A tryptophan sits near the end of a short target helix, with leucines and acidic residues around it and a loop running along either side. It belongs to a bacterial ribbon-helix-helix CopG domain-containing protein, and the binder facing it is a 92-residue minibinder with three helices. All structures and binding outcomes here are computed, and none has been measured.

Target sequence: MPAQTHITPTSIKLPGELRDRLQNLAKARKRTPHALMLQALETYVTREEQWEALRQEALAAHEAFMLTGLHVSAKEADDWLAELEAGNDVEPPQCHI

Starting binder: SVEEEKEEFEESLRRELAALRRQLRRQGPDGVLTPGLVAALYRAFRKLKRLIKSFGKDKTLAEVEEEAARIKRALRRAVQFFIDEYKLYAAQ

A model of the two together, with the target as the first chain:
């Protein structure tokens, strides 16, 4: 019995069209509809958690800016983004007061 | 083909970056970005480049199509997130 895994049964009702689309996709990928649904939910939850963490970092950074003045100017950011647009992996400019 | 989709994805990334740059320039010379927002943008860019690099490797056609859709949604969401956060902080 896995010590770190706890499975709680949950059900959802799917509109018939969505259910049919899911079944067809599962067949094409040689997976069960259940496996696809579980993968989709985990992917969605993980992605939303990552976005929430990013939002909290941005809020903390704003508070730090109000206390310290550390920033990157719009011109510095634009010059850096131009490098990214050109396909170059360039580190962002250093923040300053 | 996978190679054609990689190139289209690279061009989509360039277009989204160009849109972000236009938004920054509209805010005027007094606009600033916070350290956290800059770091988050860089991390998002690096993640997207890695996804493009690995695009289609060891995957079925259906998996490649789903991966492309995920990358496009992530691009659009990342750009919109930074535009919204930038406007919020620039107004203060």
């Amino acid at each position: 019995m896995p010590a770190q895994t706890h499975i709680t049964p949950t059900s959802i009702k799917l509109p018939g069209e969505l259910r049919d689309r899911l079944q067809n996709l599962a067949k094409a990928r040689k997976r069960t509809p259940h496996a696809l649904m579980l993968q989709a939910l985990e992917t969605y939850v993980t992605r939303e958690e990552q976005w929430e963490a990013l939002r909290q970092e941005a809020l903390a950074a704003h508070e730090a800016f109000m206390l310290t003045g550390l920033h990157v100017s719009a011109k510095e950011a634009d010059d850096w983004l131009a490098e990214l647009e050109a396909g170059n992996d360039v580190e962002p400019p250093q923040c300053h007061i | 083909s996978v190679e054609e989709e990689k190139e289209e994805f690279e061009e989509s990334l360039r277009r989204e970056l160009a849109a972000l740059r236009r938004q920054l320039r509209r805010q005027g010379p007094d606009g600033v970005l916070t350290p956290g927002l800059v770091a988050a943008l860089y991390r998002a860019f690096r993640k997207l480049k890695r996804l493009i690099k690995s695009f289609g490797k060891d995957k079925t056609l259906a998996e490649v199509e789903e991966e492309a859709a995920r990358i496009k949604r992530a691009l659009r969401r990342a750009v919109q997130f930074f535009i919204d956060e930038y406007k919020l902080y620039a107004a203060q």

That tryptophan, target Trp80, is covered by Val38, Leu41 and Tyr42 of binder helix 2. Helix 1 sets arginines against target Asp78 and Glu85, the following loop pairs with the backbone of target Val72, and helix 3 runs along the target helix bearing Trp51 and His62. Each step makes substitutions in the working design, the best binder so far.

## Step 1: F45Y+E85I

Given F45Y+E85I, the binder is predicted to bind the target better. Binder Tyr45, on helix 2, lies against target Leu84 and Asp89 just as phenylalanine did. On helix 3, binder Glu85 only grazed target Arg55 and Ala58, whereas isoleucine settles onto Ala58. A nonpolar side chain plausibly suits that methyl group better than a carboxylate, though the pair cannot be separated here. Both substitutions enter the working design.

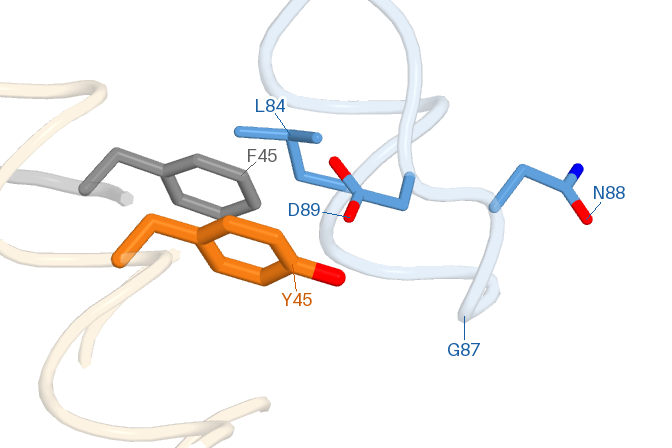
F45Y near target Leu84 and Asp89, with the old binder laid onto the new pose, the old side chain gray, the new one orange and target residues blue. Here and below, any dashes link polar atoms that lie close in one sampled model; some don't hold up in repeat predictions, and the text doesn't count them.

## Step 2: G31F

With G31F included, the binder is expected to outbind the working design by a wide margin. The binder's loop glycine made a backbone hydrogen bond with target Ala74, which the phenylalanine merely brushes, so local contacts do not explain the gain. Elsewhere, binder Thr34 reaches target Phe65, binder Ala78 meets target Leu54, and binder Arg43 pairs with target Glu57, while binder Tyr42 and Tyr45 let go of target Asp89. The binder may be seating itself differently. G31F is carried forward.

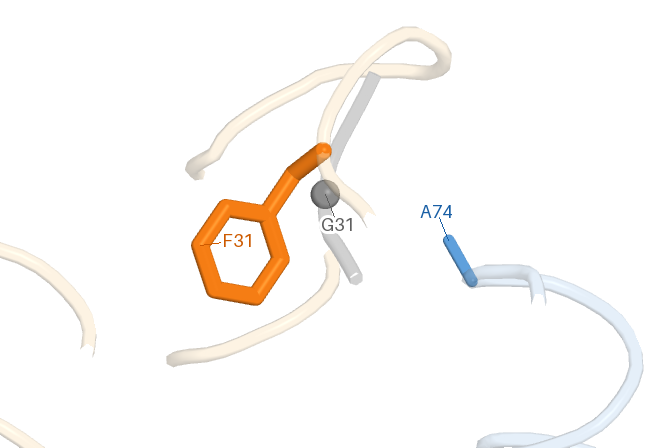
G31F beside target Ala74.

## Step 3: R21I+Y42L

The takeaway for R21I+Y42L is that predicted binding deteriorates sharply. Binder Arg21, on helix 1, formed salt bridges with target Asp78 and Glu85 while lying across target Leu81 and Ala82. Binder Tyr42 rested on target Trp80 and Pro92. The variant cannot be placed reliably, so its contacts are unknown. Loss of the charge, the aromatic ring or both could be responsible, and neither substitution is kept.

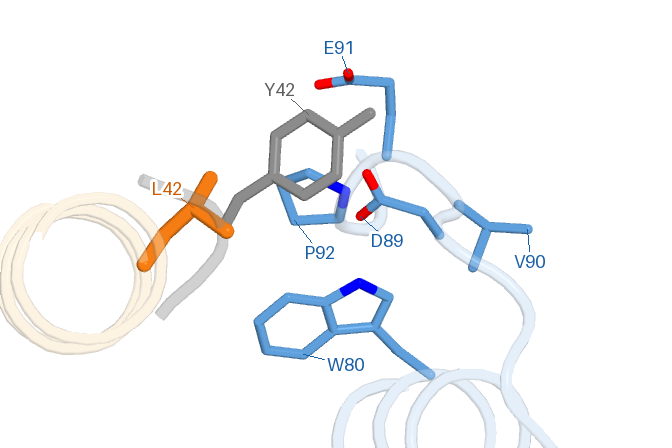
Y42L with target Trp80 and the Asp89 to Pro92 stretch.

## Step 4: L20E

If you make L20E in this binder, modelled binding stays put. Binder Leu20, on helix 1, touched target Leu81, but glutamate finds no lasting partner. Binder Tyr86 also leaves target Phe65. The leucine contact seems peripheral, since even a charged replacement is tolerated. The working design is unchanged.

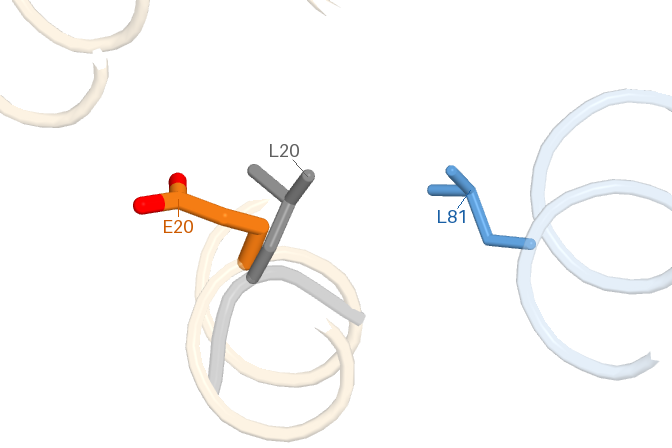
L20E beside target Leu81.

## Step 5: Y42R+I85L

Taken as a pair, Y42R+I85L appears to disfavor binding in the prediction. Binder Arg42 stays against target Trp80 and Pro92 and adds a salt bridge to target Glu91. Binder Ile85 spanned target Ala58, Leu59 and His62, but leucine holds only His62. Poorer packing at either site may outweigh the new charge pair. Both substitutions are dropped.

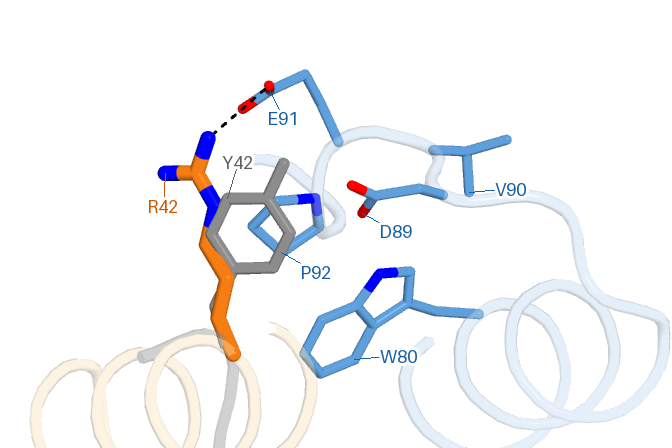
Y42R among target Trp80, Glu91 and Pro92.

## Step 6: L24I

If the binder is given L24I, it is expected to bind no differently. On helix 1, binder Leu24 skimmed target Leu81, and isoleucine leans on target Ala74 instead. Binder Leu20 loses target Leu81, while binder Tyr45 regains target Asp89. This looks like an even trade of small contacts, and Leu24 stays.

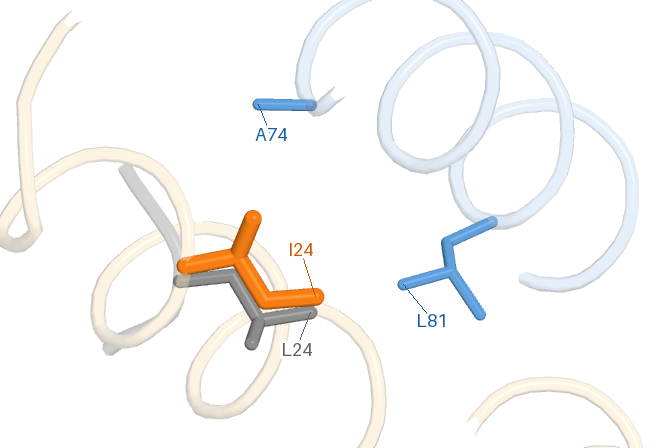
L24I with target Ala74 and Leu81.

## Step 7: R25N+Y45F

With R25N+Y45F included, computed binding tracks the working design closely. On helix 1, the salt bridge from binder Arg25 to target Asp78 becomes a hydrogen bond from asparagine. Binder Phe45 keeps target Leu84 and also touches target Asp89. Neither the charge at 25 nor the hydroxyl at 45 seems essential, unless their effects cancel. The pair is not adopted.

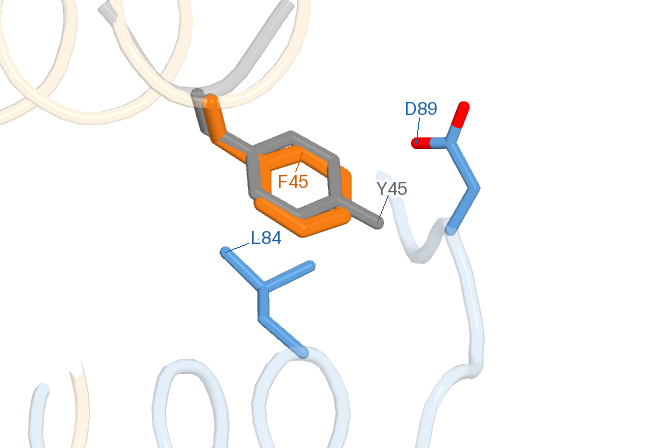
Y45F beside target Leu84 and Asp89.

## Step 8: R46Q

For R46Q, the takeaway is that predicted binding holds steady. Binder Arg46, on helix 2, gives up its salt bridge to target Asp89, and glutamine makes no stable contact in its place. A charge pair on a target loop may be worth little when water competes for both partners. The working design retains Arg46.

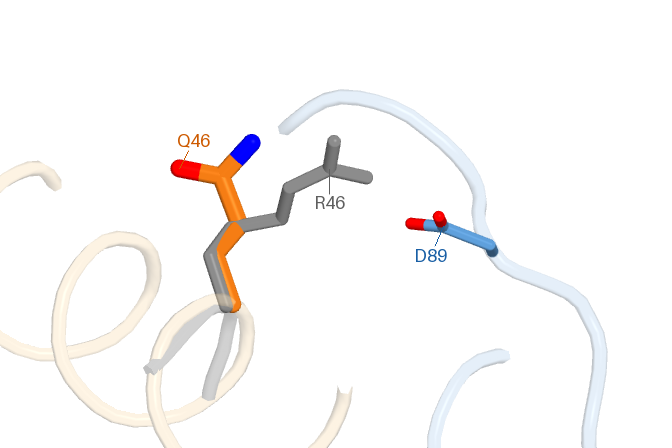
R46Q near target Asp89.

## Step 9: L24R

Make L24R, and modelled binding stays about where it was. Where leucine hardly reached target Leu81, binder Arg24 lies against target Ala74 and forms a salt bridge with target Asp78. Binder Arg21, however, loses its bridges to target Asp78 and Glu85 and bonds to the Asp78 backbone instead. The arginines appear to compete for one acidic patch. L24R is set aside.

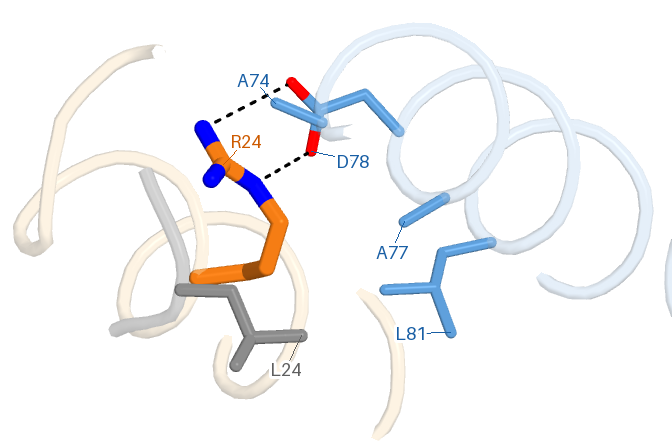
L24R among target Ala74, Ala77, Asp78 and Leu81.

## Step 10: V32M+Y42F

Taken together, V32M+Y42F is computed to be binding-neutral. In the binder loop, Met32 covers target Phe65 and His71 as valine did. Binder Phe42 preserves the ring contacts with target Trp80 and Pro92 and also touches target Glu91. This suggests that the ring at 42 can do its job without a hydroxyl. Neither substitution goes forward.

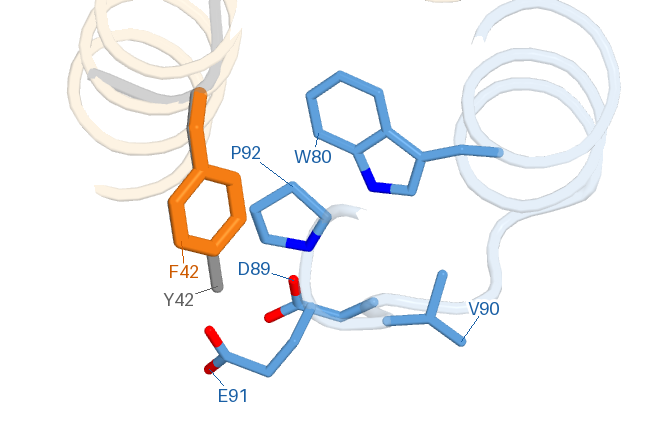
Y42F with target Trp80, Glu91 and Pro92.

## Step 11: L20Y+Y45H

A binder given L20Y+Y45H is predicted to bind much as before. Binder Tyr20 loses the leucine's contact with target Leu81, as glutamate did. Binder His45 remains on target Leu84 and hydrogen-bonds to target Asp89, which binder Lys49 now touches too. Every ring tried at 45 reaches Leu84, which may be why they seem interchangeable. The working design stands.

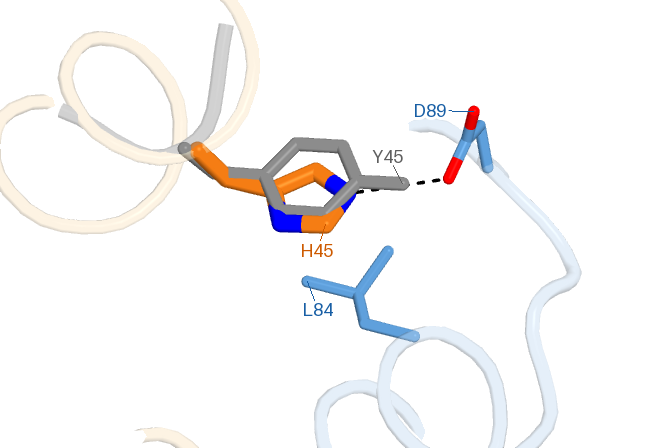
Y45H beside target Leu84 and Asp89.

## Step 12: F82P

With F82P in place, the binder is expected to keep pace with the working design. On helix 3, binder Phe82 covered target Ala58 and Ala61. Proline keeps only Ala58, and binder Thr34 picks up Ala61. Binder Tyr42 and Tyr45 regain target Asp89, while binder Arg43, Ala78 and Tyr86 lose contacts. Proline usually strains a helix, so this tolerance deserves caution. It is not kept.

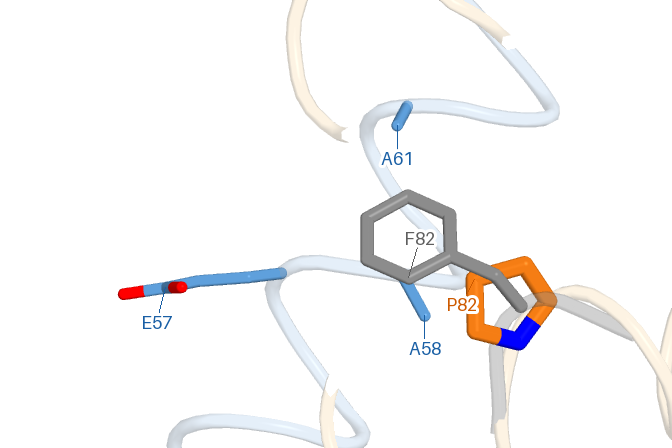
F82P facing target Glu57, Ala58 and Ala61.

## Step 13: I85L

The takeaway for I85L is that computed binding deteriorates. Binder Leu85 touches target Ala58, Leu59 and His62, just as isoleucine did. Its neighbors shift, however: binder Phe81 trades target Leu54 for Ala58, and binder Tyr86 loses target Phe65. Isoleucine branches closer to the backbone and may seat helix 3 more snugly. I85L alone could therefore account for the loss in step 5. Ile85 stays.

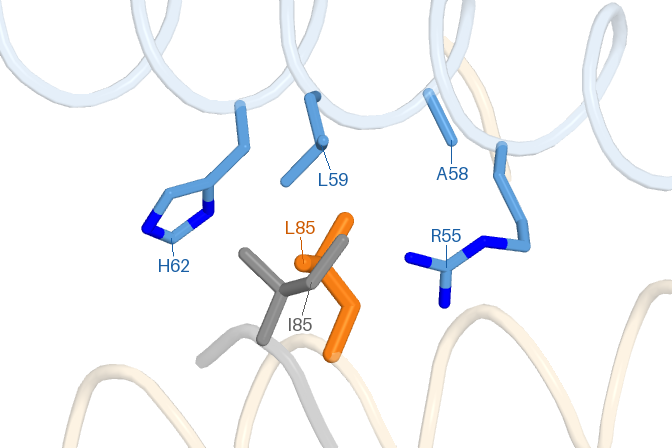
I85L among target Arg55, Ala58, Leu59 and His62.

## Step 14: A18E

If you make A18E, predicted binding stays level. Binder Ala18, on helix 1, scarcely reached target Glu85, and glutamate now puts a negative charge near that acid. Binder Phe81 also slips off target Trp51. The repulsion may be softened by water at the rim of the site. A18E is left out.

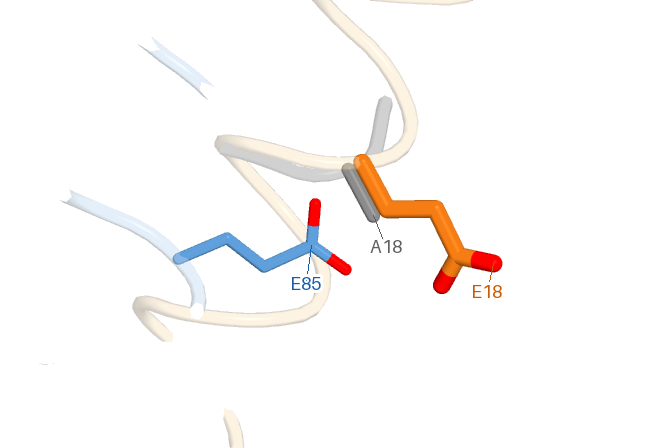
A18E near target Glu85.

## Step 15: F82H

Taken on its own, F82H is predicted to favor binding. Binder His82 keeps target Ala58 and cedes target Ala61 to binder Thr34. Binder Arg77 gains target Leu54, and the bridge from binder Arg43 to target Glu57 disappears. A smaller, more polar ring may fit better here. Proline made the same exchange at Ala61 without benefit, so histidine's advantage may lie in making room while keeping a normal helical backbone. F82H joins the working design.

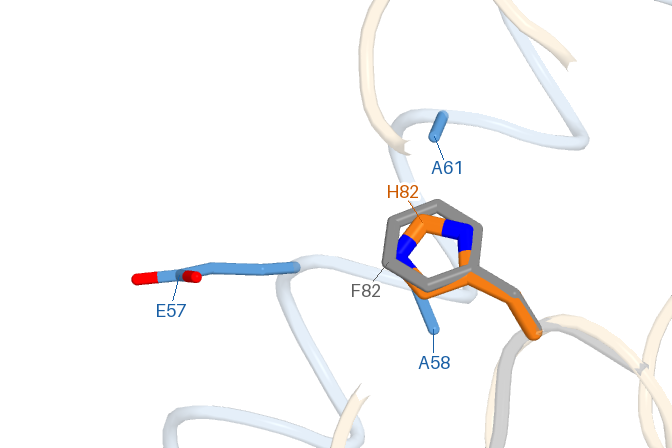
F82H facing target Glu57, Ala58 and Ala61.

## Step 16: Y89T

Given Y89T, the binder is expected to hold the target no differently. Near the end of helix 3, binder Tyr89 leaned on target His62. Threonine maintains that contact and adds a hydrogen bond to it, perhaps making up for its smaller surface. The working design keeps Tyr89.

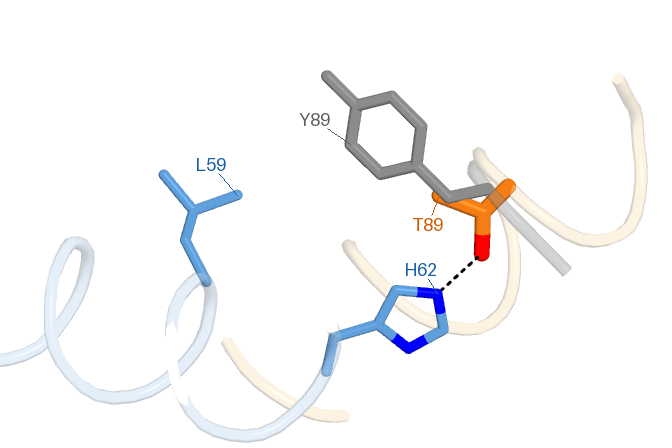
Y89T near target Leu59 and His62.

## Step 17: L33Y

With L33Y included, modelled binding follows the working design closely. In the loop, binder Tyr33 retains the leucine's backbone hydrogen bond to target Val72 and its contact with target Ala77, and adds packing against target Val72 and Ala74. The backbone pairing, available to either residue, may matter more than extra bulk. Leu33 remains.

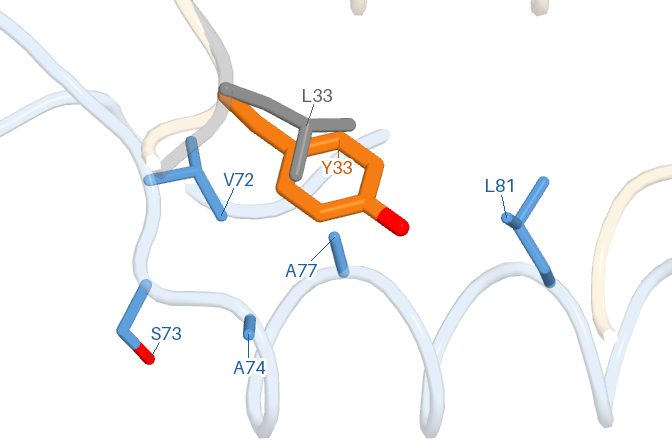
L33Y among target Val72, Ala74 and Ala77.

## Step 18: A74S

For A74S, the computed takeaway is that binding holds steady. Binder Ala74, on helix 3, only brushes target Leu54, and serine does the same. The added hydroxyl seems too far out to help or hinder, and it is not adopted.

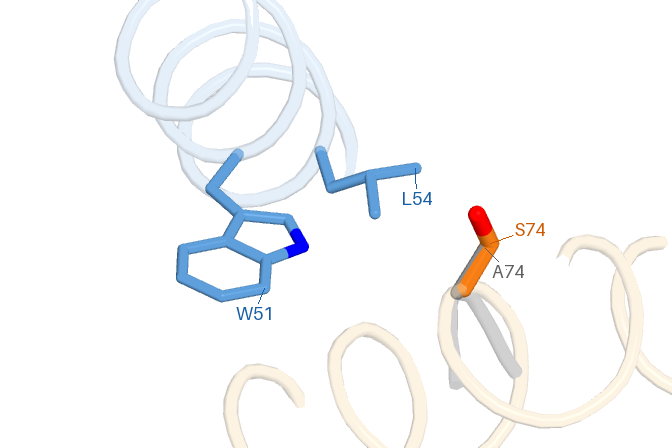
A74S on the binder near target Trp51 and Leu54.

## The final design

The best of the series is the design from step 15, carrying G31F+F45Y+F82H+E85I. It is predicted to bind far better than the starting binder, and its interface is modelled with confidence.

Final binder: SVEEEKEEFEESLRRELAALRRQLRRQGPDFVLTPGLVAALYRAYRKLKRLIKSFGKDKTLAEVEEEAARIKRALRRAVQFHIDIYKLYAAQ

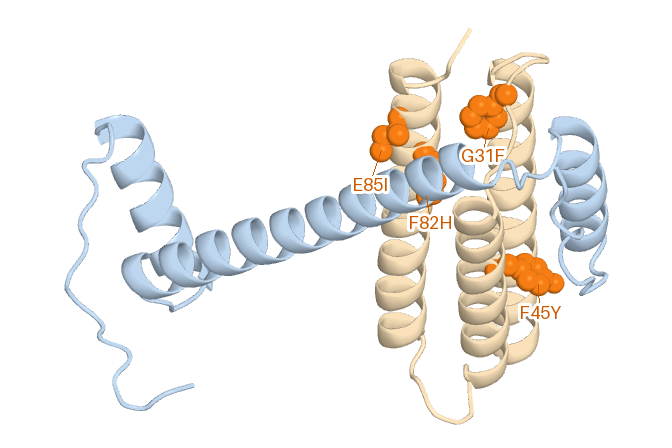
The whole final complex, with the target pale blue, the binder pale orange and the side chains that differ from the start as orange spheres.

## What this target wants

The predictions favor close, shape-matched packing along the target helix from Trp51 to Phe65. Binder position 85 does better with isoleucine than leucine against target Ala58, Leu59 and His62, and position 82 does better with histidine than phenylalanine or proline. Binder Arg77, Ala78, Phe81, Tyr86 and Tyr89 complete that face. In the binder loop, phenylalanine is strongly favored over glycine at 31, for reasons its own contacts leave unclear, and the backbone at 33 pairs with target Val72.

Around target Trp80, the favored designs keep nonpolar binder Val38 and Leu41, an aromatic ring at 42, and a ring at 45 against target Leu84. They also keep binder Arg21 facing target Asp78 and Glu85. Binder positions 18, 20, 24, 46 and 74 tolerate the substitutions tried.

The changes to avoid are leucine at binder position 85 and, above all, replacing binder Arg21 and Tyr42 together with smaller aliphatic residues. Extra salt bridges and hydrogen bonds at the margins bring no evident gain in predicted binding.